User: A lysine at the end of a beta strand marks this site, offering a binder both its backbone and its long side chain. The target is an anti-sigma factor antagonist from a Syntrophomonadaceae bacterium.

Target: MILEFNSAREILLVRIKGEMDMATAGQIRQSIDNRLQQEKIRYLLLDLSGVTFIDSSGIGVILGRYRNLNRTGGKAAIIKPQVVVKRVLETAGLQKLIPICDNEGECLRLLTGANH

Starting minibinder: PLITLVLYLTPVSEEAARREAERRLREGRKVAARVITDASGRRLYAIFELSPDGETIEVDLFPLQ

Predicted starting complex, target first:
Amino acid sequence: MILEFNSAREILLVRIKGEMDMATAGQIRQSIDNRLQQEKIRYLLLDLSGVTFIDSSGIGVILGRYRNLNRTGGKAAIIKPQVVVKRVLETAGLQKLIPICDNEGECLRLLTGANH
Amino acid sequence: PLITLVLYLTPVSEEAARREAERRLREGRKVAARVITDASGRRLYAIFELSPDGETIEVDLFPLQ
């Protein structure tokens, strides 16, 4: 049983350190999903400042969490991707679905302000 | 409280992870640690830390070799 707080602004910040690829995607997915199931999370912030490489498997993890949150009125954002990683995200078109910000405050304002 | 999940993707030894948790305890930080096994059988060392003001919970996950 998950203890729920009635908050429209419940936030999970995930900082990822390493490479997001086929070898790590399962761990990342399960760790995030486990926390999302235990808490009533509306806003997921993915801090990618420690991510040095991302491929299609890693992008799939991000998109899957975005879709799951979006179905229940939640939202996701990406914070501080390194230049090489940001290029990969943009080539895949993620910026069209998920805000990419330079800092946590910017993303929080975008996600929470849009609901009013 | 704000929950921060920190995912370290490079495996570490259980001894190294435990020494990190012990180091934090010696510094007076409010931590608890345990080994968990995810649904696919991966072993993770989890360090749960409560910030001094009680407003943030950080969960550091270290994959075990």

How do they meet?

Advisor: That lysine is target K17. The binder's first strand pairs with the target's through backbone hydrogen bonds to L13, R15 and K17, beside a target helix. All structures and binding effects here are computed predictions, not experimental findings.

User: The first round is L5K/S40F. Binder L5 rests against target V14 and S31, while loop residue S40 grazes target Q30. Does the variant retain less affinity than the start?

Advisor: Yes, far less is predicted. No reliable pose emerges, perhaps because lysine brings charge into a greasy patch. The start remains the parent sequence.

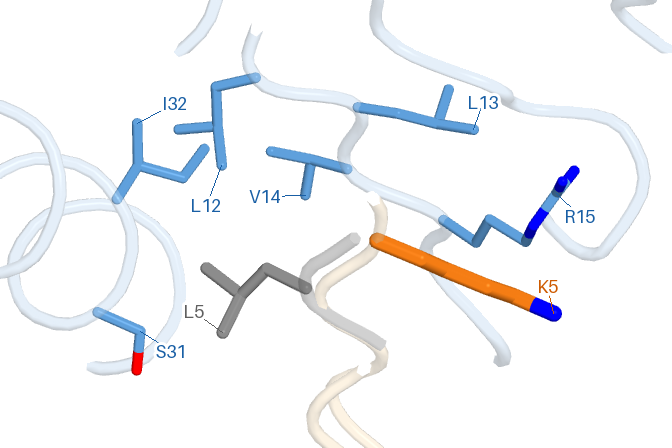
L5K near target V14 and S31, with the old side chain gray, the new orange and target residues blue. These views use one predicted model apiece and draw its polar contacts as dashes; only those that persist from model to model count as bonds in the text.

User: Binder R42, on strand three, lies against target G26 and Q27. Is S40L/R42D likely to harm binding?

Advisor: Yes, it is predicted to be harmful. Neither new residue keeps a steady contact; aspartate may be too short to replace arginine.

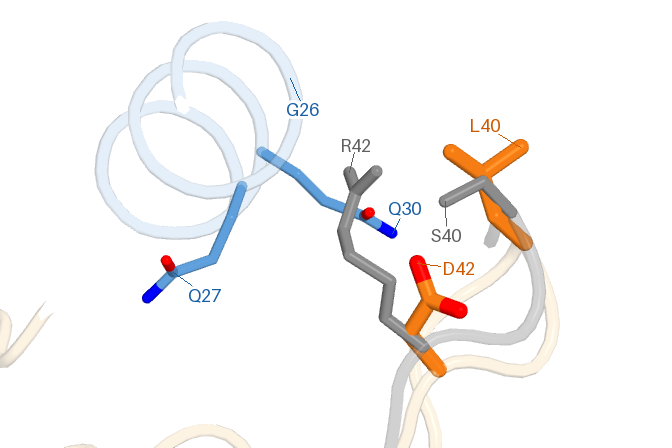
S40L/R42D with target G26, Q27 and Q30.

User: L2W/L5F changes binder L2, which touches target I11, along with L5. Stronger or weaker?

Advisor: Much weaker, by prediction, with no convincing complex. The aromatic rings may be too bulky for the paired strands.

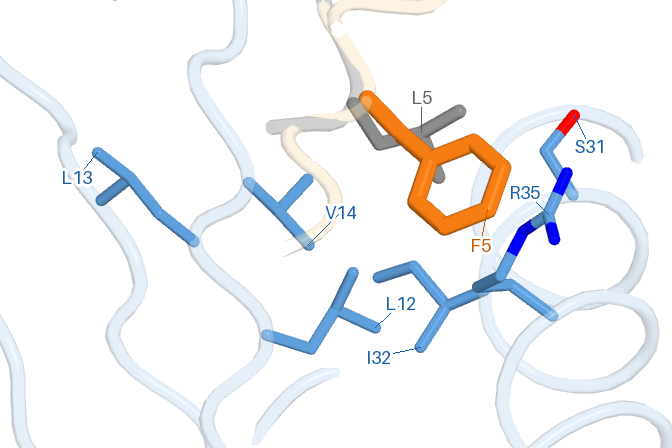
L5F with target V14, S31 and I32.

User: Binder L7 contacts target V14, I28 and S31; binder L9, in the following loop, contacts target I16, K17, G18, T24 and I28. What happens with L7F/L9E?

Advisor: Predicted binding deteriorates sharply. The binder cannot be placed reliably, possibly because of crowding at position 7, buried charge at 9, or both.

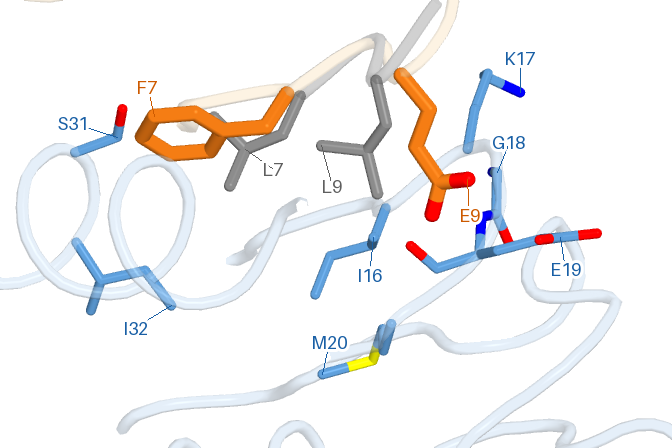
L7F/L9E with target I16, K17 and S31.

User: L7I/R24K alters that same L7 and a binder helix residue with no lasting target contact. Does it retain less affinity?

Advisor: No, it is predicted to hold more, and it becomes the parent sequence. I7 still meets target V14 and S31 and keeps its backbone bonds to R15 and K17. Beta branching may favor the strand, though the two mutations' effects cannot be separated.

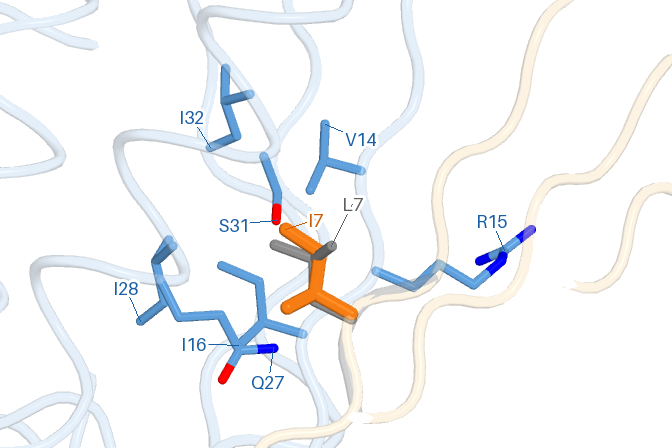
L7I with target V14, I28 and S31.

User: Binder V6 leans on target R15 and K17, and binder L44, on strand three, touches target Q27. Is V6I/L44V likely to be harmful?

Advisor: Yes, weaker binding is expected. I6 keeps the same partners, but the shorter V44 loses target Q27, which may explain the decline.

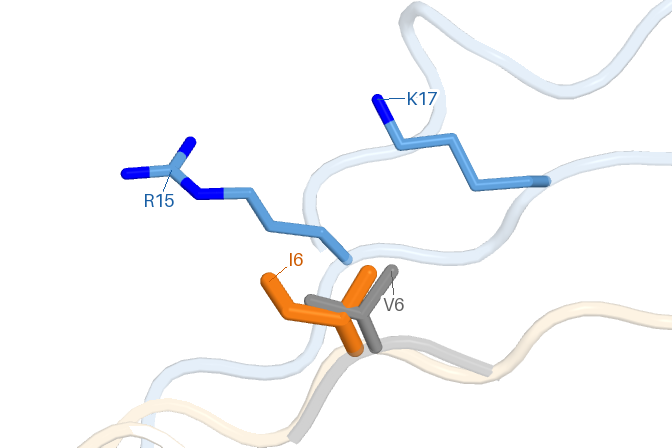
V6I with target R15 and K17.

User: I3K/L5Y replaces binder I3, which sits against target L12 and E39, together with L5. Stronger or weaker?

Advisor: Far weaker in the model, without a dependable pose. Both positions may need aliphatic side chains to fit.

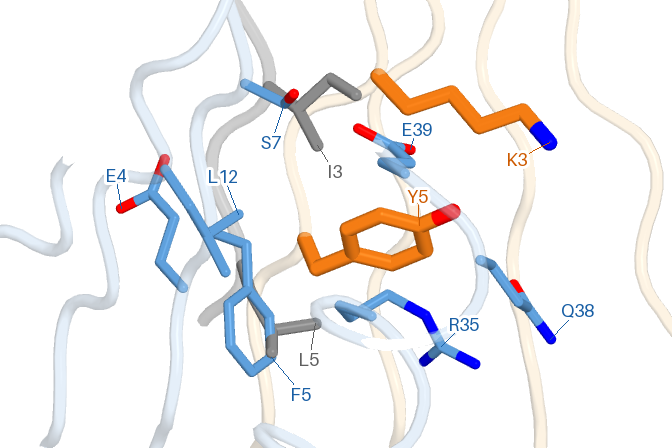
I3K/L5Y with target L12, R35 and E39.

User: Binder L61, on strand four, brushes target S31, which binder L5 also touches. What happens with L5E/L61I?

Advisor: Computed binding deteriorates greatly. E5 keeps its backbone bonds and forms a salt bridge with target R35, but leaves V14 and S31; I61 still only brushes S31. Neither the bridge nor a new backbone bond from binder I3 to target I11 seems to repay the lost packing.

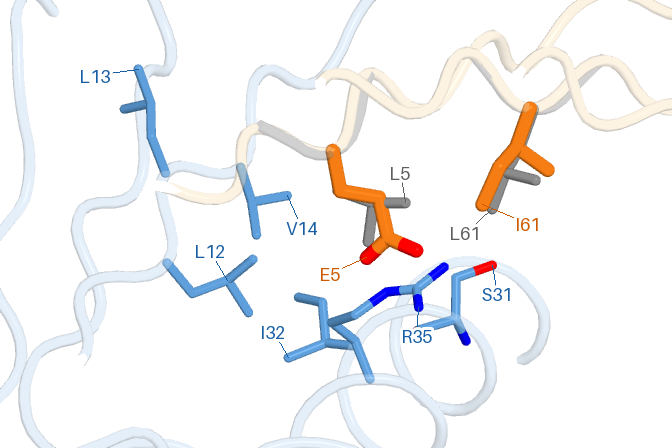
L5E/L61I with target V14, S31 and R35.

User: S40T/L61F changes the light contacts with target Q30 and S31. Does it retain less affinity?

Advisor: Yes, far less is predicted. T40 loses target Q30, yet F61 settles against S31, and binder I3 and L5 gain contacts with target I11 and L12. The contacts don't explain this result.

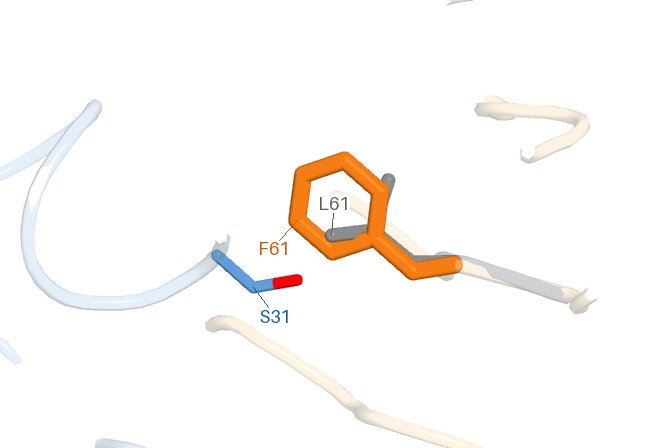
L61F with target S31.

User: Is I3E/L9M likely to be harmful, given that binder I3 touches target L12 and E39, and L9 reaches target I16?

Advisor: Yes, very harmful in the prediction. E3 gains a salt bridge to target R35 and a backbone bond to I11 but sits near the negative E39, while M9 loses I16. Repulsion and poorer packing could both contribute.

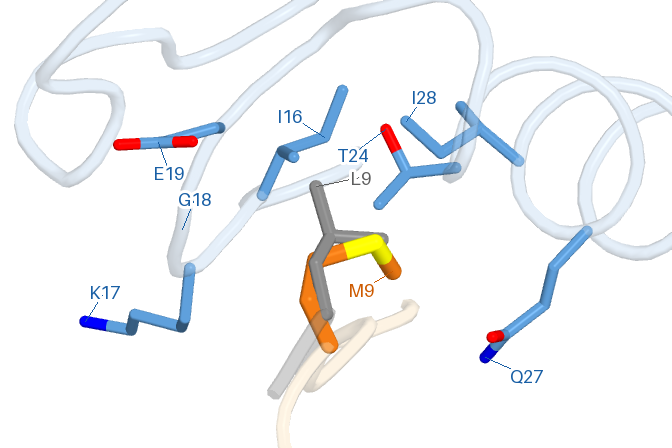
L9M with target I16, T24 and I28.

User: I3P/L5Y swaps the residues lying against target L12 and V14. Stronger or weaker?

Advisor: Much weaker, as modelled, and no trustworthy pose appears. Proline lacks the amide hydrogen used in strand pairing, and tyrosine may be oversized.

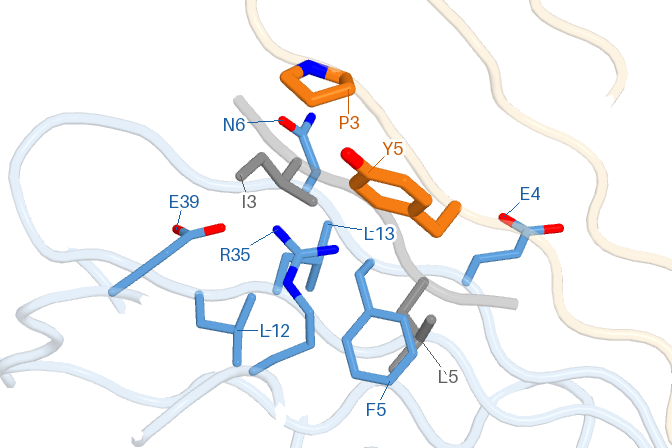
I3P/L5Y with target L12, L13 and R35.

User: Binder I7 meets target V14 and S31, and S40 skims target Q30. What happens with I7F/S40L?

Advisor: Binding is expected to deteriorate severely. As with the earlier phenylalanine here, no clear pose results, suggesting too little room for a ring.

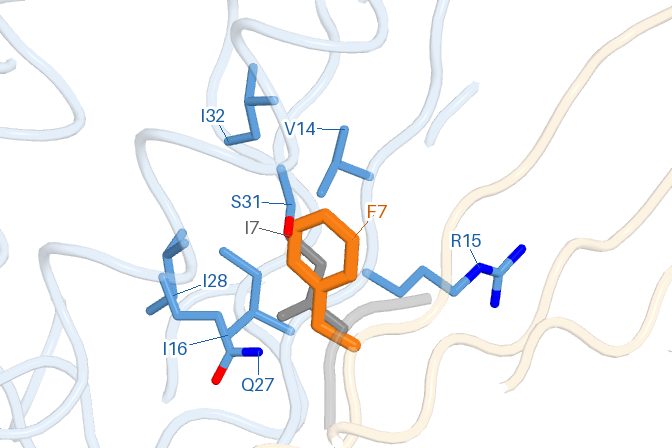
I7F with target V14, I28 and S31.

User: T56P/D60E changes a binder loop and strand four, where neither residue steadily touches the target. Does it retain less affinity?

Advisor: No, the model gives it more, making it the parent sequence. P56 forms a backbone hydrogen bond to target R9. Binder P1 gains backbone bonds to target E10 and I11, and binder I3 to I11. Proline may stiffen the loop and help the pairing extend, though E60 could contribute.

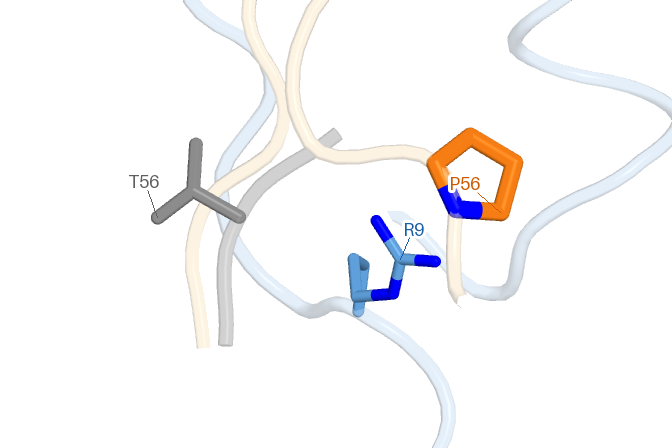
T56P with target R9.

User: Binder L2 touches target I11, and I57, on strand four, just reaches target R9. Is L2I/I57K likely to be harmful?

Advisor: No, it is predicted to be neutral, so the parent sequence stays. Both contacts persist. A new hydrogen bond from binder S40 to target Q30 may offset binder E55 losing target F5 and R9.

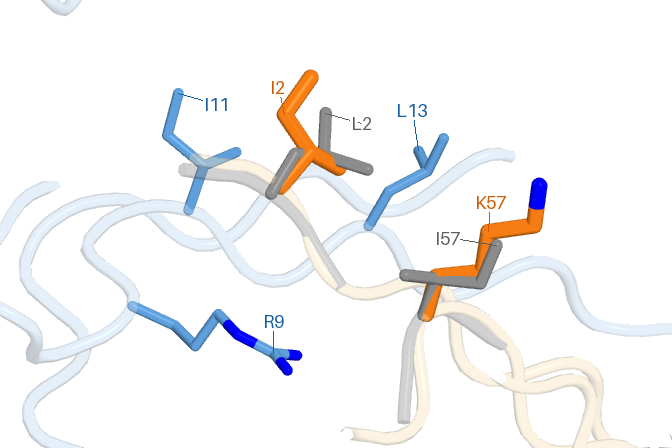
L2I/I57K with target R9, I11 and L13.

User: Binder I7 now nestles among target V14, I28 and S31, with S40 still near target Q30. Is I7E/S40Q stronger or weaker?

Advisor: Far weaker, by prediction, with no reliable placement. Burying a carboxylate among hydrophobic residues is a plausible cause.

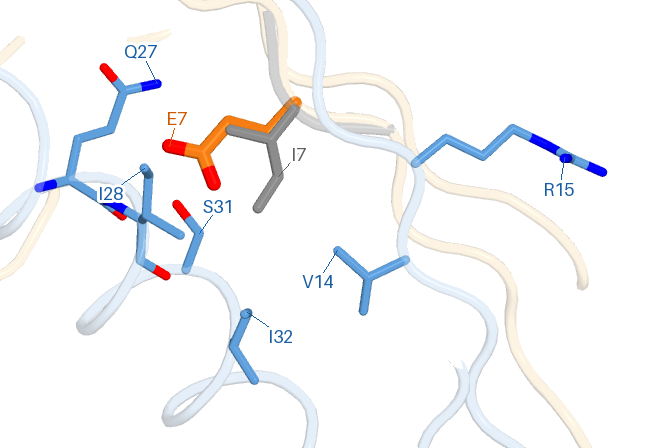
I7E with target V14, I28 and S31.

User: Binder loop residue E55 rests on target F5 and forms a salt bridge with R9, while L44 meets target Q27. What happens with L44F/E55Y?

Advisor: Predicted binding stays about level, and neither mutation is kept. F44 holds target Q27, Y55 only grazes R9, and binder I7 and P63 lose target I28 and Q27. Those contacts may be dispensable.

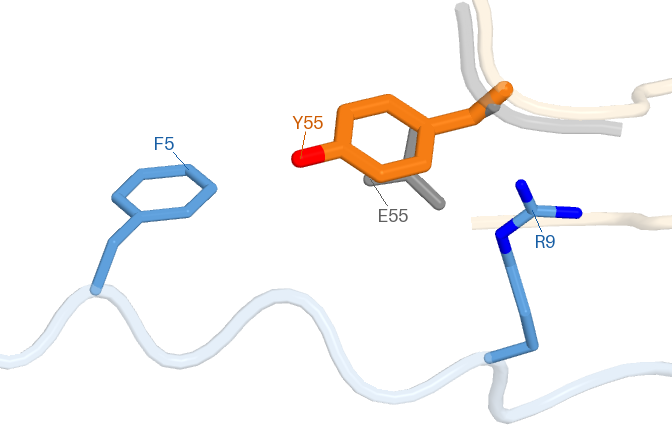
E55Y with target F5 and R9.

User: L9I/L44F changes the leucines touching target I16 and Q27. Does it retain less affinity?

Advisor: Yes, much less in the model. I9 loses target I16, while binder E55 and P63 lose target F5 and Q27. Since L44F also appears in a neutral variant, suspicion falls on L9I: like methionine, isoleucine may lack the shape to reach I16.

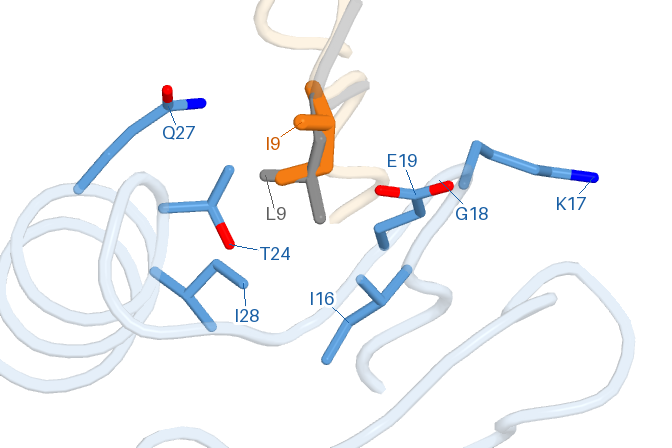
L9I with target I16, T24 and I28.

User: Binder L2 lies on target I11, and D38, on strand two, lies on target Q30. Is L2K/D38E likely to be harmful?

Advisor: No, a neutral effect is expected, and the parent sequence stands. K2 touches target I11 and L13 and forms a salt bridge with E104. E38 only skims target Q30 and S31, and binder E55 loses target F5, so gains and losses may cancel.

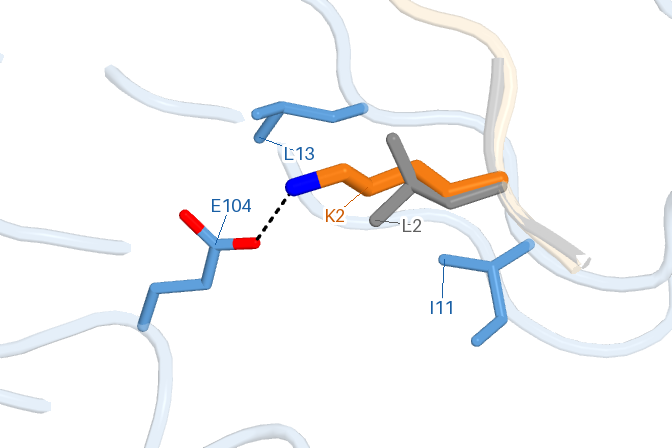
L2K with target I11, L13 and E104.

User: Binder L5 now fits against target V14 and I32, and D38 against target Q30. Is L5A/D38F stronger or weaker?

Advisor: Much weaker, as computed, with no credible pose. Alanine probably leaves a cavity where leucine sits.

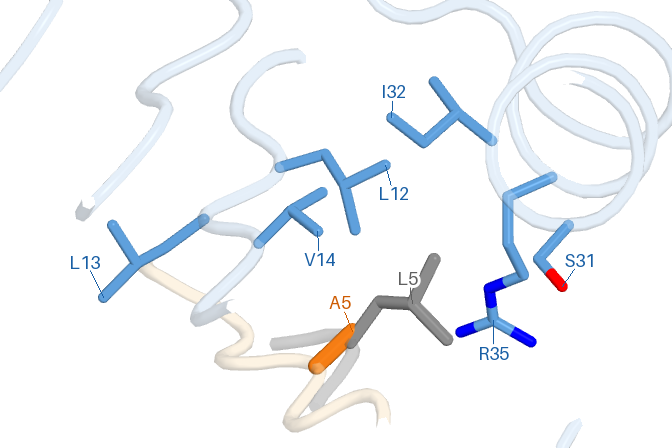
L5A with target V14 and I32.

User: Which design comes out best?

Advisor: The one carrying L7I/R24K/T56P/D60E, predicted to bind far better than the start.

Final design: PLITLVIYLTPVSEEAARREAERKLREGRKVAARVITDASGRRLYAIFELSPDGEPIEVELFPLQ

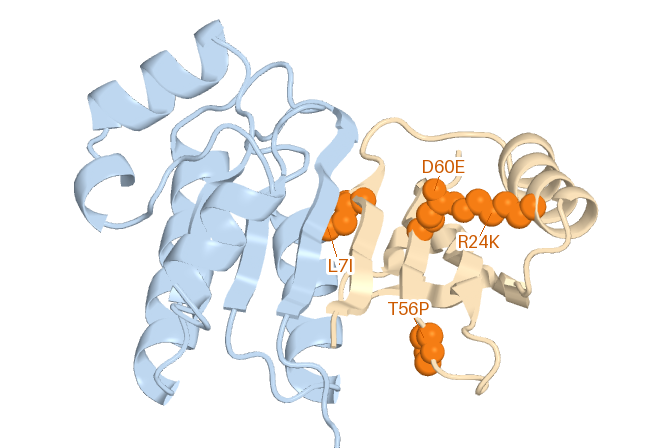
The final complex, with the target pale blue, the binder pale orange and the mutated side chains as orange spheres.

User: What does this target want from a binder?

Advisor: The predictions favor a strand paired along target E10 to K17, with aliphatic side chains filling the space beside the helix. That means binder I3 against target L12, L5 against V14 and I32, I7 against V14 and I28, and L9 reaching I16. They also favor the design with binder P56 near target R9, and side chains at binder positions 42 and 44 long enough to reach target Q27. Binder positions 2 and 55 appear more tolerant.

Because mutations come in pairs, these preferences are inferences. The predictions argue against charge at binder positions 3, 5, 7 and 9, even where a salt bridge forms. They also disfavor rings at 5 or 7, alanine at 5, proline at 3, and even close substitutes for leucine at 9.